Changing a minibinder's interface with an archaeal VapC

The starting design is a 65-residue minibinder that lays two helices and its C-terminal loop against a mostly helical surface of the target, an archaeal VapC ribonuclease. All structures and binding outcomes here are computed, and none has been measured.

Target: MGVKICVDTDVIIEVLRGHEPAVGHIRELEEEGATFSTTSINVFELYYGALKSRKAEQNLNSVGKLLERLVILDFTAAVAERAGEILTELEAKGRAMALRDLFIGTTALVNGYTLLTRNVEHFKRIEGLKLLTVP

Starting design: MKIILYKAIVIIYYEALGLDEEIFKKFIDIVESPDGDKEEAIKYADLLIKEYNEKGEDNPFSDFN

Binder helix 1 covers a hydrophobic patch that includes target V15, I26, F36, L66 and L70. Helix 3 runs past target R17, G18, E20 and R27, while the loop reaches target L46, G49 and A50. Each round is compared with the reference, the best design so far, beginning with this one.

Round 1. The changes are Y13N+D58E. In helix 1, Y13 hydrogen-bonds to the target V15 backbone and rests against target V15, G18 and V23; loop residue D58 has a backbone hydrogen bond to target K55. Per the model, the pair probably lowers affinity sharply, so the reference stays. Both replacements only graze the target. Asparagine is likely too short to replace the ring, though E58 may share the blame.

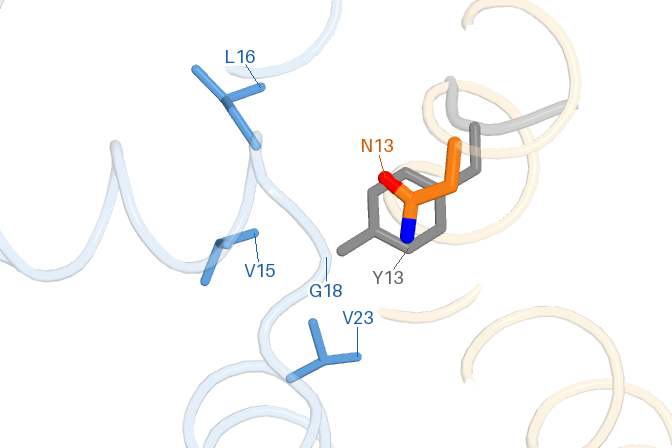
Y13N beside target V15, L16, G18 and V23, with the old side chain gray, the new one orange and target residues blue. In every panel, a dashed line is a polar contact in that particular model; the text goes by what most predictions agree on, which may be fewer bonds.

Round 2. I42Q+N59M alters a helix 3 residue touching target R27 and a loop residue hydrogen-bonded to the target R17 backbone. This variant's predicted binding is on par with that of the reference, which stands. Q42 still meets target R27, and M59 trades the hydrogen bond for packing against target R17, suggesting some tolerance at both positions.

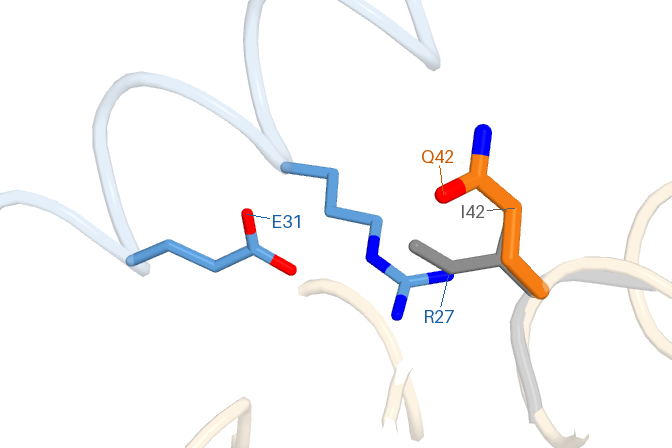
I42Q with target R27 and E31.

Round 3. Next is I4G+Y52H. The backbone of I4, in helix 1, hydrogen-bonds to target E30; Y52, in helix 3, bonds to the target L16 backbone and covers target R17 and G18. The computed effect on binding is a large decrease, and the pair is dropped. Neither hydrogen bond survives. Histidine probably lacks tyrosine's reach, and glycine may loosen the start of the helix.

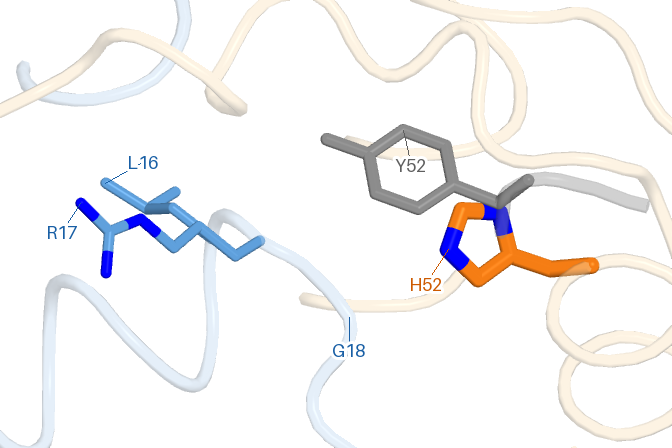
Y52H with target L16, R17 and G18.

Round 4. A8S+D58N changes the helix 1 alanine against target R69 and the aspartate whose backbone bonds to target K55. Predicted binding holds, and the reference is retained. S8 keeps the arginine contact while N58 loses the hydrogen bond. That bond therefore looks dispensable, which points toward Y13N as the main problem in round 1.

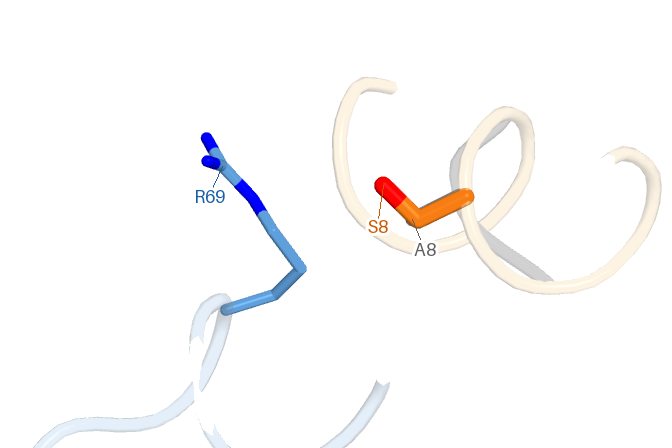
A8S with target R69.

Round 5. L5Y+E15D falls within helix 1, where L5 nestles among target I26, F36 and L70, and E15 forms a salt bridge with target K65. Modelled against the target, the variant shows a large loss in affinity and is discarded. It has no reliable placement, so its contacts cannot be read. Tyrosine may crowd the hydrophobic patch, and the shorter aspartate may miss the lysine.

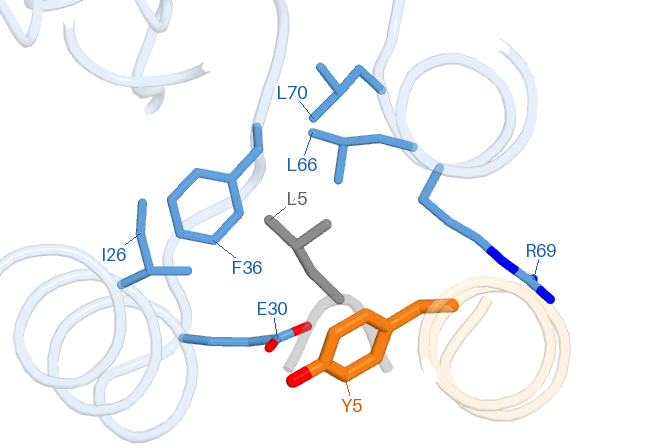
L5Y laid onto the earlier design's pose, with target I26, E30, F36, L66, R69 and L70.

Round 6. A8K+S62R puts positive charges at position 8, against target R69, and loop position 62, which skims target R17 and R54. Per the model, affinity probably does not change, and neither is kept. K8 forms a salt bridge with target E68, but R62 sits near the like charge of target R54. The effects may cancel, or both may be small.

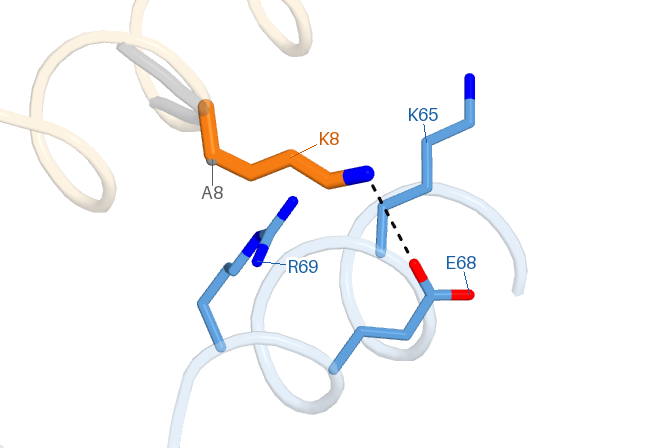
A8K with target K65, E68 and R69.

Round 7. K2W+F64Y changes both ends of the binder. K2 hardly reaches the target, whereas F64 lies against target I13, L46, G49 and A50. The variant's computed binding roughly matches that of the reference, which remains. W2 finds no lasting contact, and Y64 adds hydrogen bonds to the target L46 and A50 backbones. These may only repay the cost of taking its hydroxyl out of water.

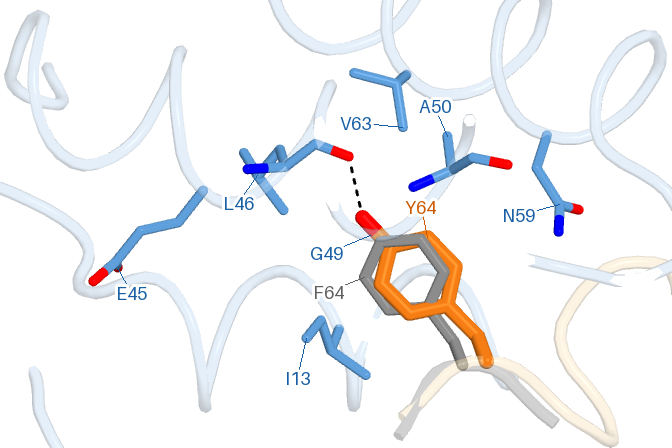
F64Y with target I13, E45, L46, G49, A50, N59 and V63.

Round 8. L5I+I49N replaces the leucine on the hydrophobic patch and a helix 3 isoleucine against target E20. The predicted result is a decrease in binding, so both are dropped. I5 keeps target F36 but loses target I26 and L70, while N49 gains a hydrogen bond to the target G18 backbone. The patch may need leucine's particular shape, though polarity at position 49 could also cost something.

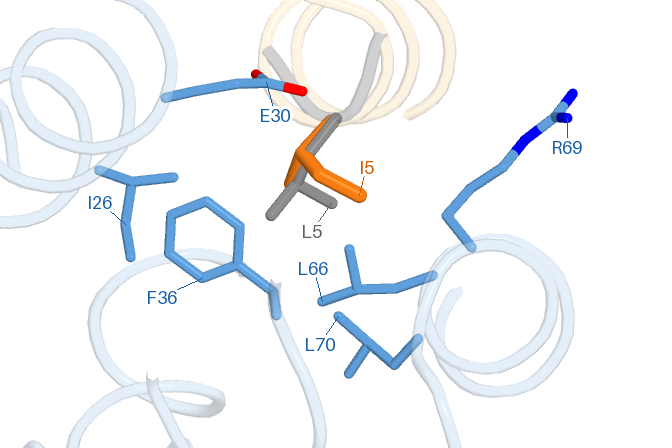
L5I with target I26, E30, F36, L66, R69 and L70.

Round 9. The changes are I3F+A8Q. I3, just before helix 1, only brushes target E30 and E31; A8 touches target R69. Predicted binding improves, and this becomes the reference. F3 lies against target R27 and E31, while Q8 keeps target R69 and both touches target K65 and hydrogen-bonds to its backbone. The larger side chains plausibly cover more surface, but their contributions cannot be separated.

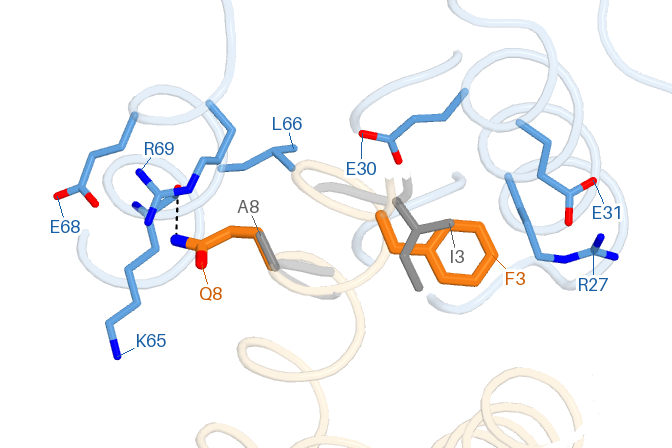
A8Q and I3F with target R27, E30, E31, K65, L66, E68 and R69.

Round 10. G56P+F64M changes a loop glycine with no stable target contact and the phenylalanine against target I13, L46, G49 and A50. Modelled against the target, the variant gains affinity, and both changes join the reference. M64 exchanges target I13 for target N59, and its loop neighbours add contacts with target R17, S53 and K55, though Q8 loses its hydrogen bond. P56 stays off the target. Proline may restrain the loop, flexible methionine may let it settle, or both.

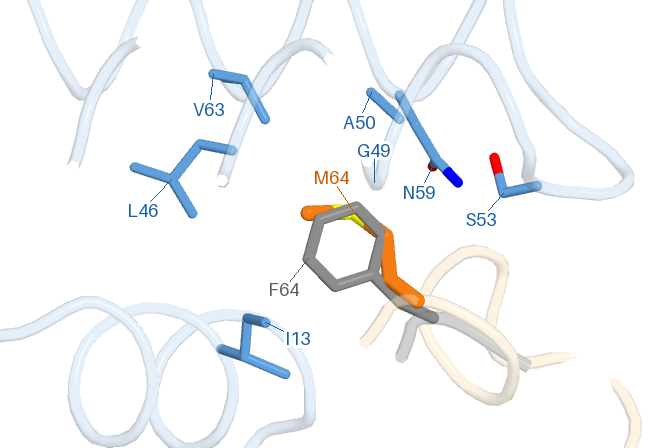
F64M with target I13, L46, G49, A50, S53, N59 and V63.

Round 11. F3Y+N53Q alters the ring against target R27 and E31, and the helix 3 asparagine hydrogen-bonded to the target G18 backbone. Per the model, this probably lowers affinity, and the reference stays. Y3 adds a hydrogen bond to target E31 and Q53 keeps its own, so the local contacts do not explain the loss. Elsewhere, binder P60 and S62 lose contacts with target K55 and R17, respectively.

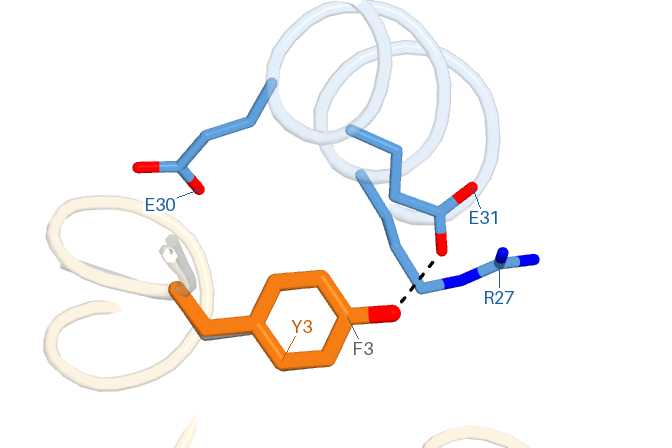
F3Y with target R27, E30 and E31.

Round 12. Next comes I9F+P60S. In helix 1, I9 touches target V15; in the loop, P60 rests on target K55 and Q58, its backbone bonded to target N59. This variant's predicted binding is far weaker than the reference's, and it is set aside. Yet F9 also reaches target L16 and L66, and S60 adds a hydrogen bond to target N59. The contacts do not account for this; crowding by the ring or a floppier loop might.

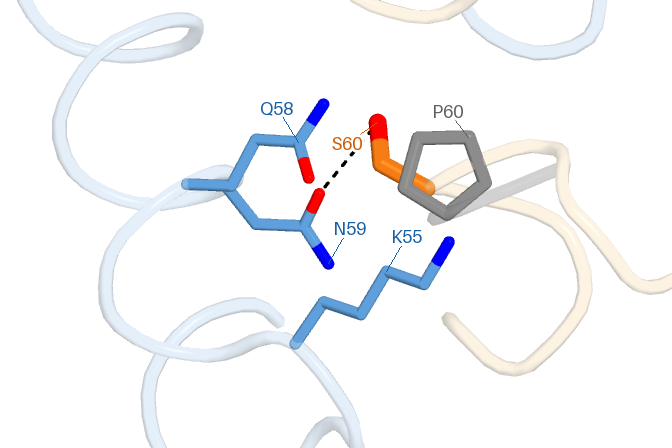
P60S with target K55, Q58 and N59.

Round 13. N59S+F61W lies in the loop. Binder N59 hydrogen-bonds to target R17 and R54, and F61 sits among target L16, N59 and S62. The computed effect is a decrease in binding, so neither is kept. S59 loses those bonds, and although W61 spreads onto target G49 and A50, P60 loses its bond to target N59. The larger ring may displace a loop that serine secures less well.

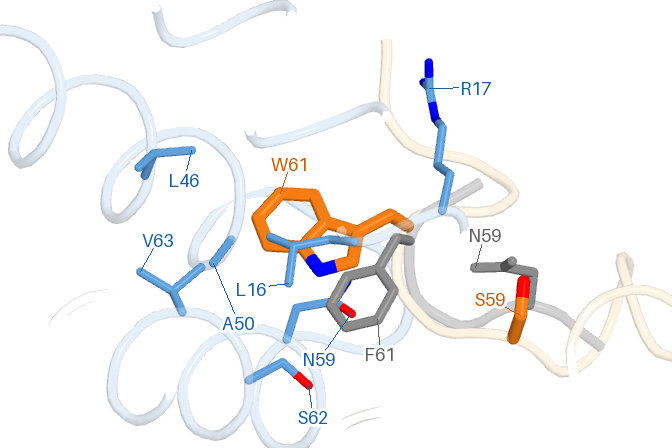
F61W and N59S with target L16, R17, L46, A50, N59, S62 and V63.

Round 14. I4L+I49F replaces the isoleucine whose backbone bonds to target E30 and the one against target E20. Predicted binding worsens, leaving the reference in place. L4 preserves the bond and F49 additionally reaches target V23, but Y52 loses its packing against target R17. Extra bulk at position 49 may disturb this tyrosine, one helical turn away.

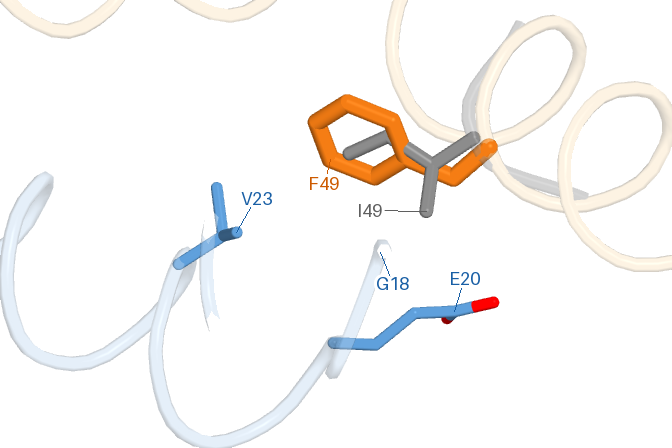
I49F with target G18, E20 and V23.

Round 15. I49V+Y52E changes those helix 3 neighbours, which together contact target L16, R17, G18 and E20. Modelled against the target, the variant shows a large loss in affinity and is discarded. Neither new residue holds a contact, and N53 loses its bond to target G18. Shorter side chains probably leave this part of the helix unsupported, consistent with round 3.

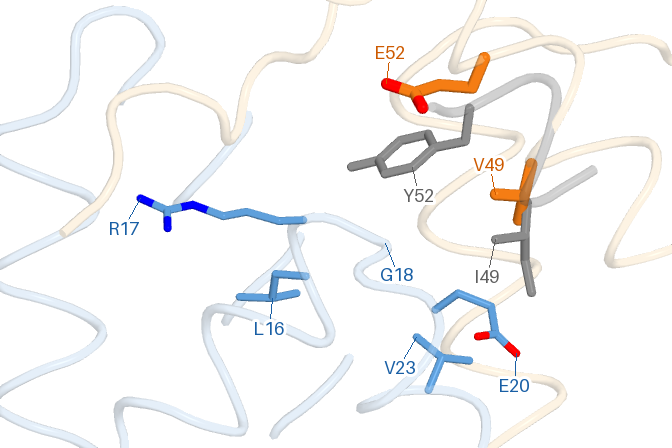
Y52E and I49V with target L16, R17, G18, E20 and V23.

Round 16. P60G+S62K replaces the proline against target K55 and Q58 and the serine now hydrogen-bonded to target R17 and R54. Per the model, affinity probably falls, and the pair is not kept. Both replacements make only glancing contact, and D63 lets go of target S53. Glycine may slacken the loop, while lysine seems ill suited to this basic surface.

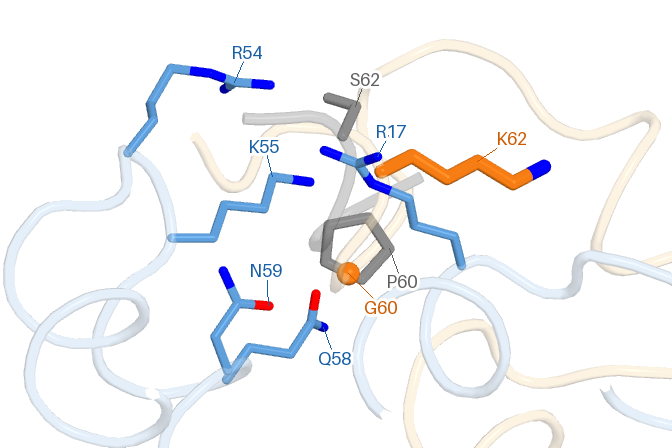
P60G and S62K with target R17, R54, K55, Q58 and N59.

The best design overall comes from round 10. It carries I3F+A8Q+G56P+F64M and is predicted to bind far better than the start.

Final design: MKFILYKQIVIIYYEALGLDEEIFKKFIDIVESPDGDKEEAIKYADLLIKEYNEKPEDNPFSDMN

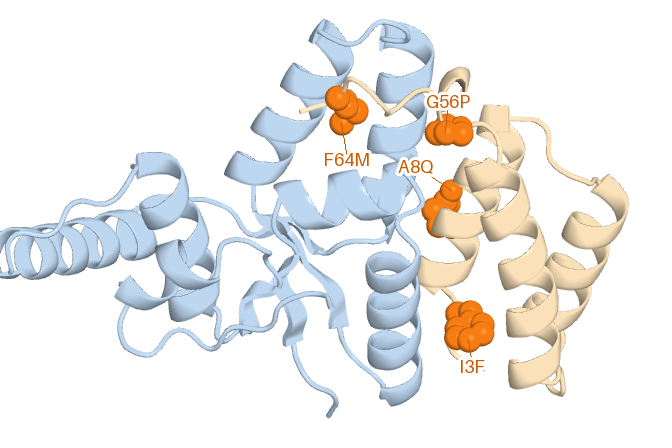
The whole final complex, with the target pale blue, the binder pale orange and the side chains of I3F, A8Q, G56P and F64M as orange spheres.

Since every change came paired, what this target wants at each position is an inference. The predictions favor tyrosines at binder positions 13 and 52, whose rings cover the stretch from target V15 to G18 while their hydroxyls bond to its backbone. They favor leucine at 5 on the hydrophobic patch, medium-sized isoleucines at 9 and 49, and glutamate at 15 opposite target K65. In the binder's loop, they favor keeping N59, P60, F61 and S62, with proline at 56 and methionine at 64. Phenylalanine at 3 together with glutamine at the fairly tolerant position 8 extends the interface.

The predictions argue against shortening either tyrosine, reshaping L5, enlarging positions 9, 49 or 61, or removing P60, and positive charge at 62 shows no benefit. Added hydrogen bonds and contacts often bring no predicted gain, so they are worth pursuing only where the existing fit is preserved.